# Side-chain choices in a nanobody against a glutamate synthase domain protein

The target is a glutamate synthase alpha subunit C-terminal domain-containing protein from Planctomycetia.

Target sequence: MTEPEPPPPIAVPELRDYHQINAEIVRRLNRGETHVRLEGVERQRLLVAGLTGPWEATVELVGDAGPELAAGMDAPGIVVVCRGSSADGAGSGLKAGSLLLHGPTGTAVGYAQAGGLIVALGPVGPRAGLRMSGGELVLSTSAGPLAGEGQTGGRLYLPTTDVGPHAGWNARGGVRSTVDAALRARLRFS

Starting nanobody, numbered sequentially along the chain: EVQLVESGGGVVQPGRSLRLSCAASGFTISDYAMHWVRQAPGKGLEWIGNIFDDGSTLYNPSLKSLVTISRDDSTNTLYLQMNSLRAEDTAIYYCARVTIGLTIDIYWGKGTLVTVSS

Computed backbone of the complex, before any changes:
Amino acid sequence: MTEPEPPPPIAVPELRDYHQINAEIVRRLNRGETHVRLEGVERQRLLVAGLTGPWEATVELVGDAGPELAAGMDAPGIVVVCRGSSADGAGSGLKAGSLLLHGPTGTAVGYAQAGGLIVALGPVGPRAGLRMSGGELVLSTSAGPLAGEGQTGGRLYLPTTDVGPHAGWNARGGVRSTVDAALRARLRFS
Amino acid sequence: EVQLVESGGGVVQPGRSLRLSCAASGFTISDYAMHWVRQAPGKGLEWIGNIFDDGSTLYNPSLKSLVTISRDDSTNTLYLQMNSLRAEDTAIYYCARVTIGLTIDIYWGKGTLVTVSS
């Protein structure tokens, strides 16, 4: 009987800063791991930031992420999953890949998002999608003020009953629609 | 074939409680994060919460005191307990499996209608 043993999680408190944590993620992805799990995440900033490469894998954070989670990621086959809360700027500058935020998130989720997919299940703070130019940003529960401020492209999916004040302020492009449009387009009925 | 079938909906009076079921087949629910989502008439989808593979739960903060998500692994069934129902809880309730592959995909059941009316 051969049961492959899953790789051990990255014990985040044992690494000193986000540079070391992100380097370990890359090492594991380069070794072919398809599920990299971070445990003990305690609001470290810039986790998974700038991740670029052709991998196909999930990077899962157990705990609460700090500012700028997955900022600037350009890794179309990577899905980043945050089980807990995240702080300001999650997915800022995302170019490719996916980010799933289970818990509440802070200000400016998806700031300057240029591609990829961000799904925010919990409440979001102000200025979600600020200056978004591409990709898809799904706000499932609530949007704070100024959602879609300065949007020039991409698709922002808003809840119909909790759009927040000044949605789309100074927007010059892009699409803003309801969450059900985004989810129903991906819905598979049994 | 993967299937999700919700049941337990119907007409209930305000203030009452209701438990919804989601029977899963074609996969093992304890291997996935399973979610409940609802859609009120004429509105977008509202995420209720989930239960992770390890049994821990996360809830929409606006609903957390009103709902409980659980599952029974022996019957491969997900549950949503709702208490102190109000008219604004009228909605179609869906269970969902979130699948993470090359991107984020949501596999939905057909839904069950709950109508809260006096």
């Amino acid at each position: 009987m051969t049961e492959p043993e899953p790789p051990p999680p990255i014990a985040v408190p044992e690494l000193r800063d986000y540079h070391q944590i992100n380097a370990e993620i890359v090492r594991r992805l380069n070794r072919g791991e398809t599920h990299v799990r971070l445990e003990g995440v305690e609001r470290q900033r810039l986790l998974v930031a700038g991740l670029t490469g052709p991998w196909e894998a999930t990077v899962e954070l157990v705990g609460d992420a700090g500012p700028e989670l997955a900022a600037g990621m350009d890794a179309p086959g990577i899905v980043v999953v945050c089980r807990g809360s995240s702080a300001d700027g999650a997915g800022s500058g995302l170019k490719a890949g996916s980010l799933l935020l289970h818990g509440p998130t802070g200000t400016a989720v998806g700031y300057a998002q240029a591609g990829g997919l961000i799904v925010a299940l919990g409440p979001v703070g102000p200025r979600a999608g600020l200056r978004m130019s591409g990709g898809e940003l799904v706000l499932s529960t609530s949007a704070g003020p100024l959602a879609g401020e300065g949007q020039t492209g991409g698709r922002l999916y808003l809840p119909t009953t909790d759009v927040g004040p000044h949605a789309g302020w100074n927007a010059r492009g892009g699409v803003r629609s309801t969450v059900d449009a985004a989810l129903r387009a991906r819905l598979r009925f049994s | 074939e993967v299937q999700l079938v919700e049941s337990g909906g119907g007409v209930v009076q305000p203030g009452r409680s209701l438990r919804l079921s989601c029977a899963a087949s074609g996969f093992t629910i304890s291997d996935y994060a399973m979610h409940w989502v609802r859609q009120a008439p004429g509105k977008g989808l509202e995420w209720i919460g989930n239960i992770f593979d390890d049994g821990s739960t996360l809830y929409n903060p606006s609903l957390k005191s009103l709902v409980t998500i659980s599952r029974d692994d022996s019957t491969n069934t997900l549950y949503l307990q709702m208490n102190s129902l109000r008219a604004e809880d009228t909605a179609i309730y869906y269970c969902a499996r979130v699948t993470i592959g090359l991107t984020i995909d949501i596999y939905w059941g057909k839904g069950t209608l709950v109508t809260v009316s006096s």

All structures and outcomes here come from computational prediction rather than from an assay.

## The CDR3 base and CDR2

Variant 1 carries Val98→Leu in the binder's CDR3 and is predicted to destabilize the complex greatly relative to its parent, the best design so far. Valine only grazes target Leu100, and with leucine the nanobody cannot be placed reliably. The base of the loop may need a compact, β-branched residue.

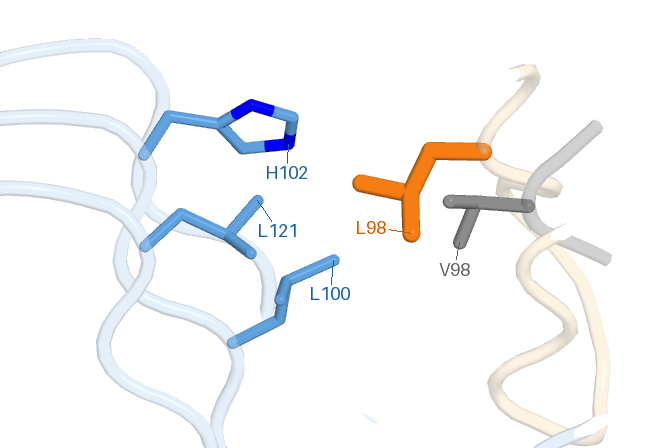
Val98→Leu, with the old side chain gray, the new one orange, and target Leu100, His102 and Leu121 blue. In every panel, a dashed line is a polar contact in that particular model; the description keeps to bonds found in a majority of the models.

Variant 2 combines Asp54→Tyr in CDR2 with Tyr107→Met in CDR3, a pair expected to hurt badly. In the parent, Asp54 forms a salt bridge with target Arg83 and Tyr107 rests against target Ser190. The variant has no dependable binding geometry, and this comparison cannot separate the two mutations.

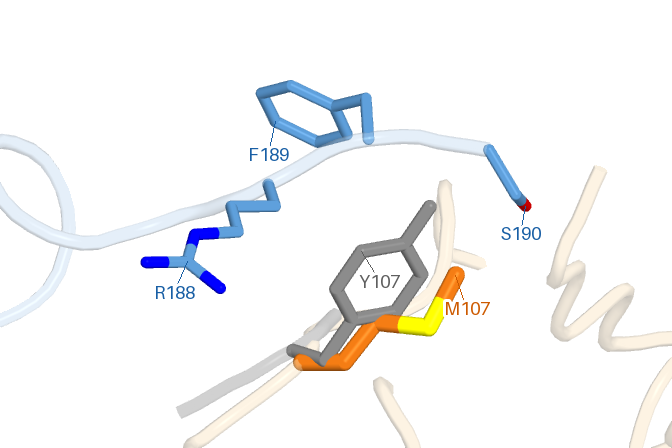
Tyr107→Met, laid onto the parent's pose, beside target Arg188, Phe189 and Ser190.

Leu58→Pro, in CDR2 of variant 3, is predicted to destabilize the complex. Leucine lies against target His102, whereas proline finds no lasting partner. Binder Asn50 loses its hydrogen bond to that histidine and binder Ile100 leaves target Val79, although binder His35 gains contacts with target His102 and Leu121. Proline's constrained backbone may disturb the strand.

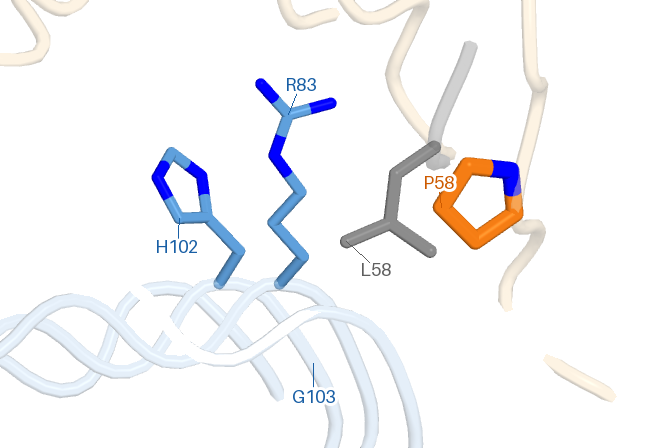
Leu58→Pro with target Arg83, His102 and Gly103.

In variant 4, Asp54→Gln is expected to hurt severely. Glutamine is polar but neutral, so it cannot reproduce the salt bridge to target Arg83, and no convincing complex emerges.

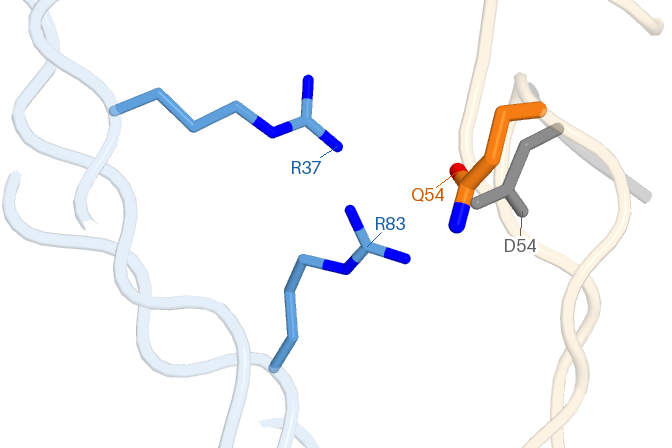
Asp54→Gln with target Arg37 and Arg83.

Variant 5 makes Asp54→Tyr alone, and strong destabilization is predicted. The charge that paired with target Arg83 is again absent and the placement uncertain, so this mutation could account for variant 2 by itself. Both replacements suggest that the position needs a short, acidic side chain.

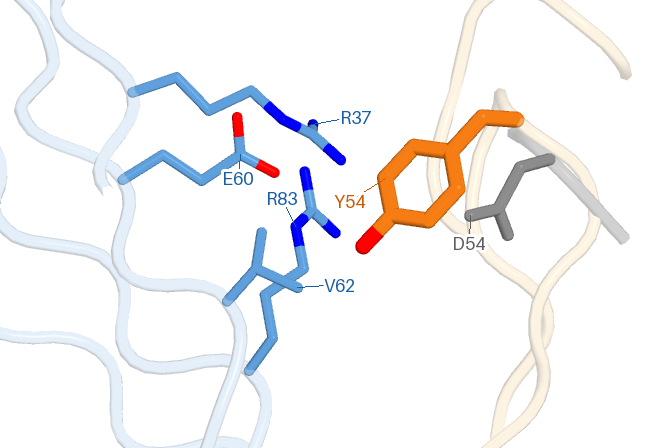
Asp54→Tyr with target Arg37, Glu60, Val62 and Arg83.

## Loop contacts across the target's face

Variant 6 joins Phe52→Tyr in CDR2 to Tyr107→Trp and is expected to hurt greatly. The parent's Phe52 lies against target Arg83 and His102, while its Tyr107 meets target Ser190. Both positions remain aromatic, but without a trustworthy model of the complex, neither larger side chain can be singled out.

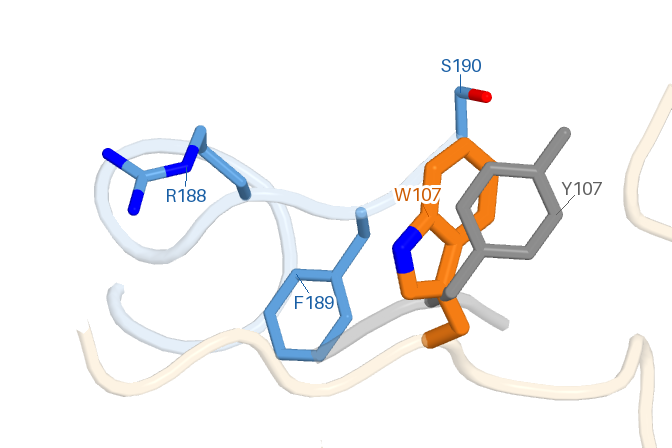
Tyr107→Trp with target Arg188, Phe189 and Ser190.

Together, Ala33→Val in CDR1 and Leu102→Arg in CDR3 are predicted to destabilize the complex sharply in variant 7. Valine reaches target His102, where alanine had no steady contact. Arginine gives up leucine's packing against target Glu56 and only brushes target Val79. Binder His35 gains contacts with target His102 and Leu121, while binder Leu58 loses its contact with the histidine. Either mutation could be responsible.

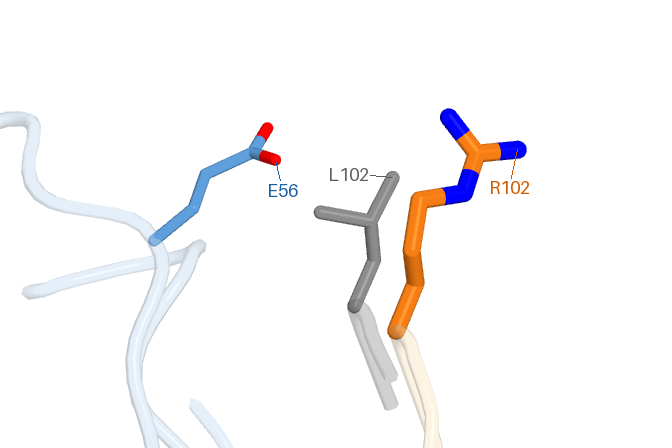
Leu102→Arg with target Glu56.

Variant 8 pairs Leu102→Arg with Phe52→Asp, which is expected to hurt. Two salt bridges appear, from binder Asp52 to target Arg83 and from binder Arg102 to target Glu56. Target His102, however, loses the packing of binder Phe52 and Leu58 while gaining that of His35. Charged groups pay a price for shedding water, so the new ion pairs may not repay the lost nonpolar contact.

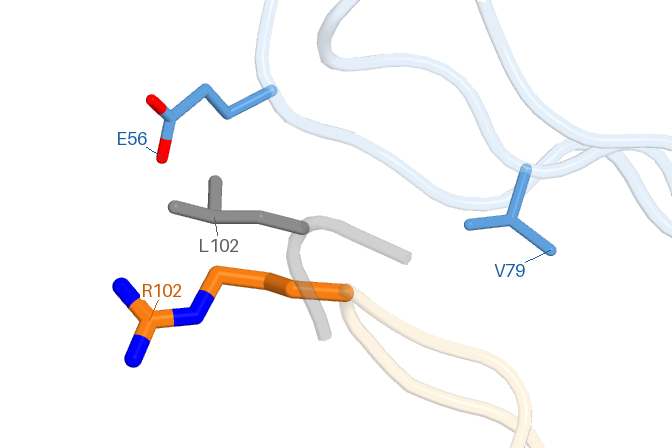
Leu102→Arg with target Glu56 and Val79.

## CDR3 and CDR1

For variant 9, Gly101→Leu in CDR3, the prediction is a destabilized complex. Both residues merely skim target Val79, so the contacts offer no explanation. Glycine may permit a turn that leucine strains.

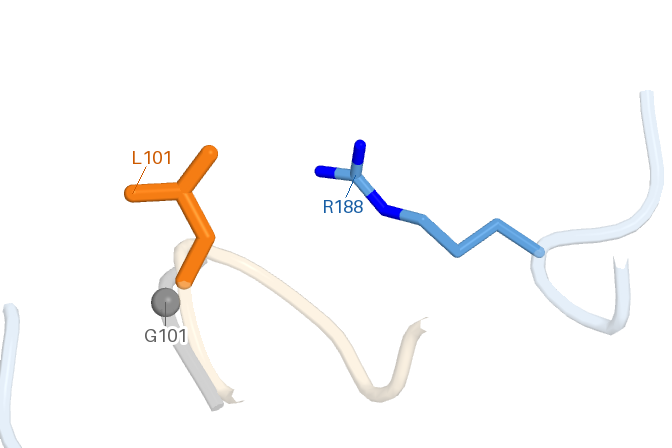
Gly101→Leu with target Arg188.

Tyr107→Glu, in variant 10, is expected to make little difference. Packing against target Ser190 gives way to a salt bridge with target Arg188, and binder Thr103 picks up target Phe189. The exchange appears roughly even, and the parent keeps its tyrosine.

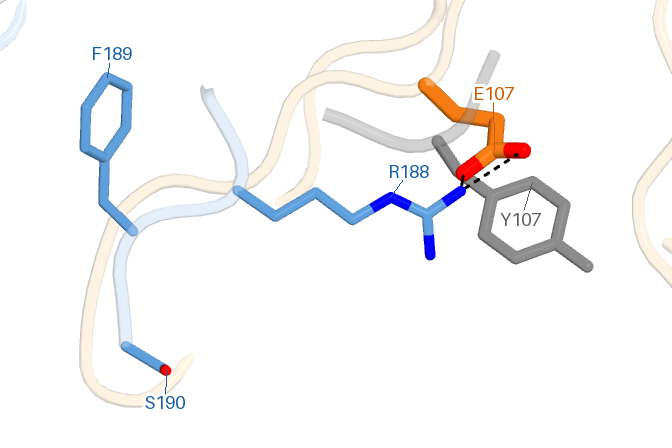
Tyr107→Glu with target Arg188, Phe189 and Ser190.

Variant 11 carries Ile100→Val in CDR3 and is predicted to stabilize the complex greatly. Isoleucine touches Thr58, Val79 and Val81 on the target's strands, and valine retains only the two valines. Binder Leu102 loosens from target Glu56, while binder His35 gains a hydrogen bond to target His102 and packs against it and target Leu121.

One carbon less may let the nanobody seat better while preserving a hydrophobic match. The same His35 contacts appear in variants 3 and 7, however, so they do not ensure a gain. This variant becomes the parent.

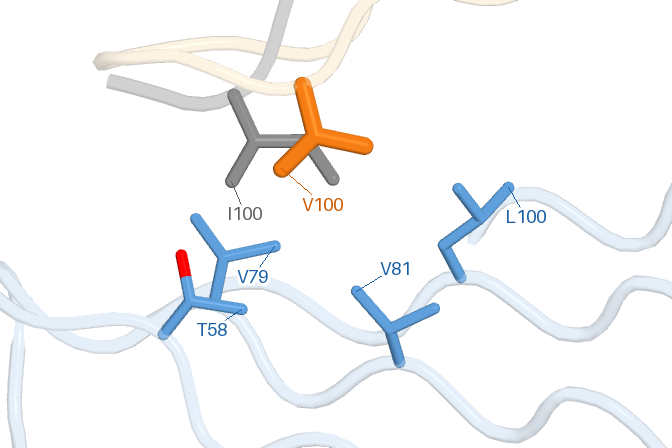
Ile100→Val with target Thr58, Val79, Val81 and Leu100.

In variant 12, Ile29→Val in CDR1 is expected to hurt. Neither residue holds a contact with the target, so the cause may be indirect, perhaps looser packing beneath the loop.

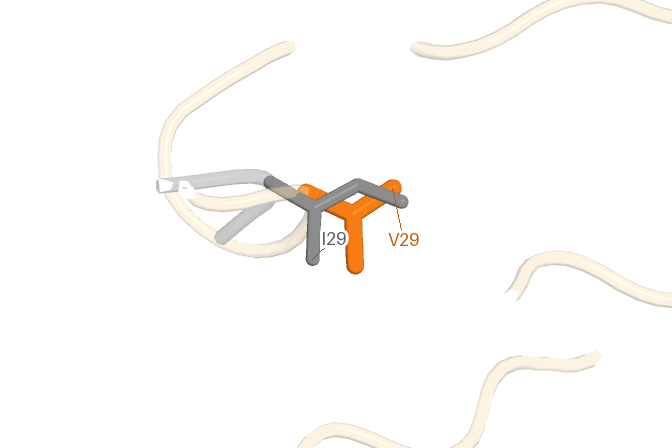
Ile29→Val, with no target residue near enough to be drawn.

Variant 13 combines Leu102→Lys and Ile106→Val, both in CDR3, and is expected to help. Lysine, like the leucine it replaces, only grazes target Glu56 and Val79. Isoleucine's packing against target Leu187 gives way to valine's light contacts with target Leu121, Arg184 and Leu187. These contacts neither explain the gain nor assign it to one mutation. Both pass into the new parent, alongside Val100.

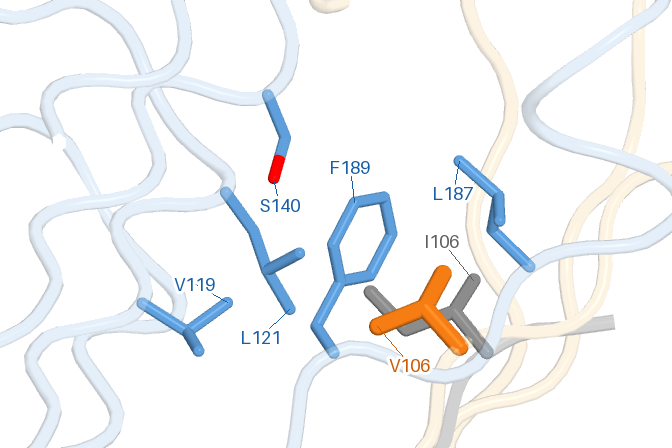
Ile106→Val with target Val119, Leu121, Ser140, Leu187 and Phe189.

With Asp105→Phe in CDR3, variant 14 is predicted to destabilize the complex. Aspartate packs against target Arg188 and forms a salt bridge with it, whereas phenylalanine just brushes target Arg186 and Leu187. Binder Val106 now packs against target Leu187, apparently too little to replace the ion pair.

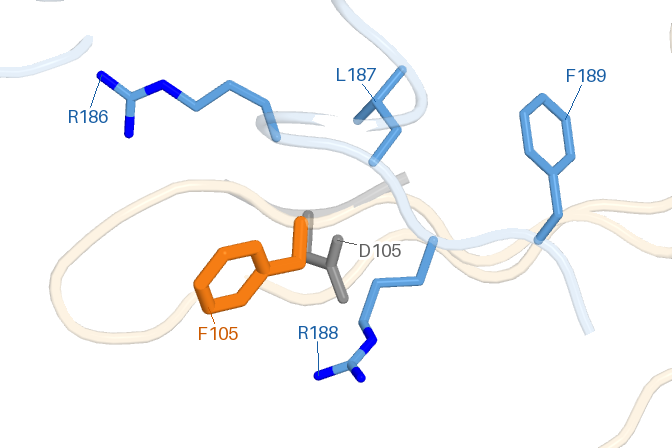
Asp105→Phe with target Arg186, Leu187, Arg188 and Phe189.

## CDR2 opposite target Arg83 and His102

Phe52→Asn, in variant 15, is expected to hurt badly. The phenyl ring covers target Arg83 and His102, but the small amide scarcely reaches the arginine. Binder Val98 gains packing against target Leu100 as framework Trp108 loses target Arg184. The missing ring surface is a likely cause.

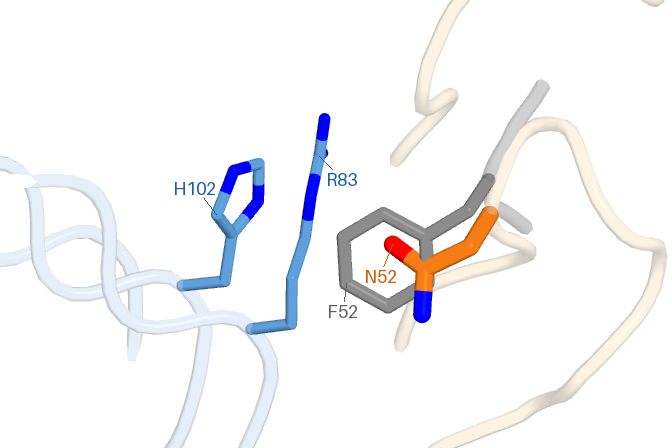
Phe52→Asn with target Arg83 and His102.

Variant 16 brings together Phe52→Glu and Gly101→Tyr, with severe destabilization predicted. It removes the ring that meets target Arg83 and His102 and adds bulk where glycine skims target Thr58 and Val79. No reliable arrangement results, and each mutation's share is unknown.

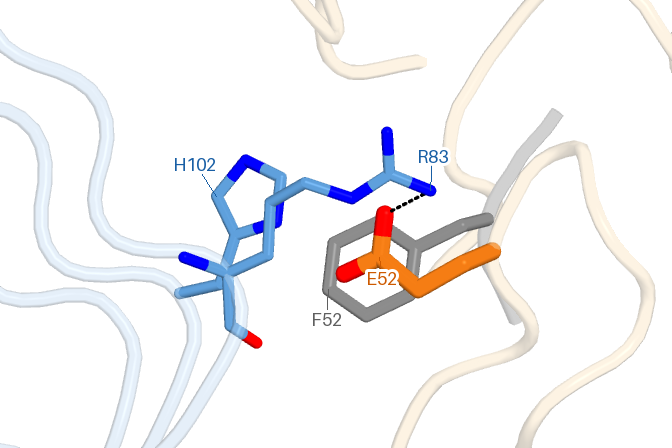
Phe52→Glu with target Arg83 and His102.

In variant 17, Phe52→Tyr alone is predicted to destabilize the complex greatly. Tyrosine keeps both ring contacts and adds a hydrogen bond to the backbone of target Arg83. Binder Leu4, Val98 and Tyr107 also gain contacts, but binder Trp108 again loses target Arg184. The contacts do not readily explain so large a penalty, though accommodating the hydroxyl may shift the whole nanobody.

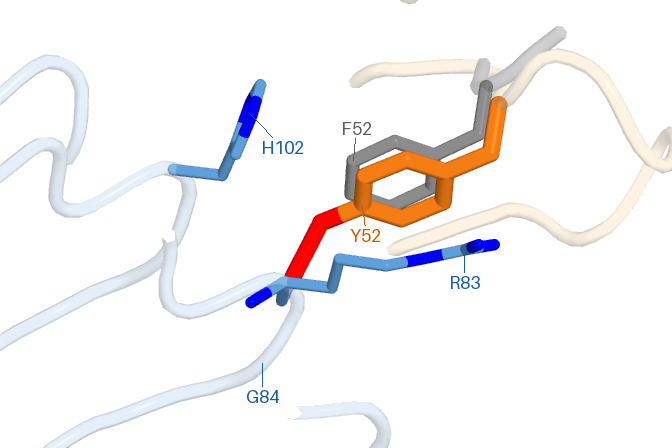
Phe52→Tyr with target Arg83, Gly84 and His102.

## The whole interface

The best design is variant 13, which carries Ile100→Val, Leu102→Lys and Ile106→Val and is predicted to form a far more stable complex than the starting nanobody.

Its sequence: EVQLVESGGGVVQPGRSLRLSCAASGFTISDYAMHWVRQAPGKGLEWIGNIFDDGSTLYNPSLKSLVTISRDDSTNTLYLQMNSLRAEDTAIYYCARVTVGKTIDVYWGKGTLVTVSS

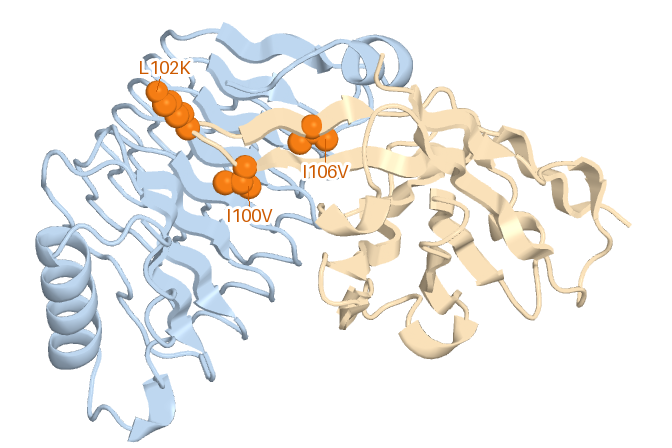
The final complex, with the target pale blue, the binder pale orange and side chains that differ from the start as orange spheres.

Around target Arg83 and His102, the predictions favor a binder with a short acid at position 54 and a plain phenyl ring at 52, supported by hydrogen bonds from its Ser56 and His35. On the target's hydrophobic strands they favor aliphatic residues: binder Val100 against target Val79 and Val81, and binder Ile104 among target Val79, Leu100, Leu117 and Val119. Binder Asp105 supplies the charge opposite target Arg188. Framework Val37, Leu45, Trp47 and Trp108 add packing, although these, like Ile104, are untested by mutation.

The predictions also favor keeping the binder's Ile29, Leu58, Val98 and Gly101 and taking Lys102 and Val106 together, while position 107 accepts tyrosine or glutamate. They weigh against extra bulk at 98, 100 or 101, proline at 58, polar groups at 52, and loss of the acid at 54 or 105.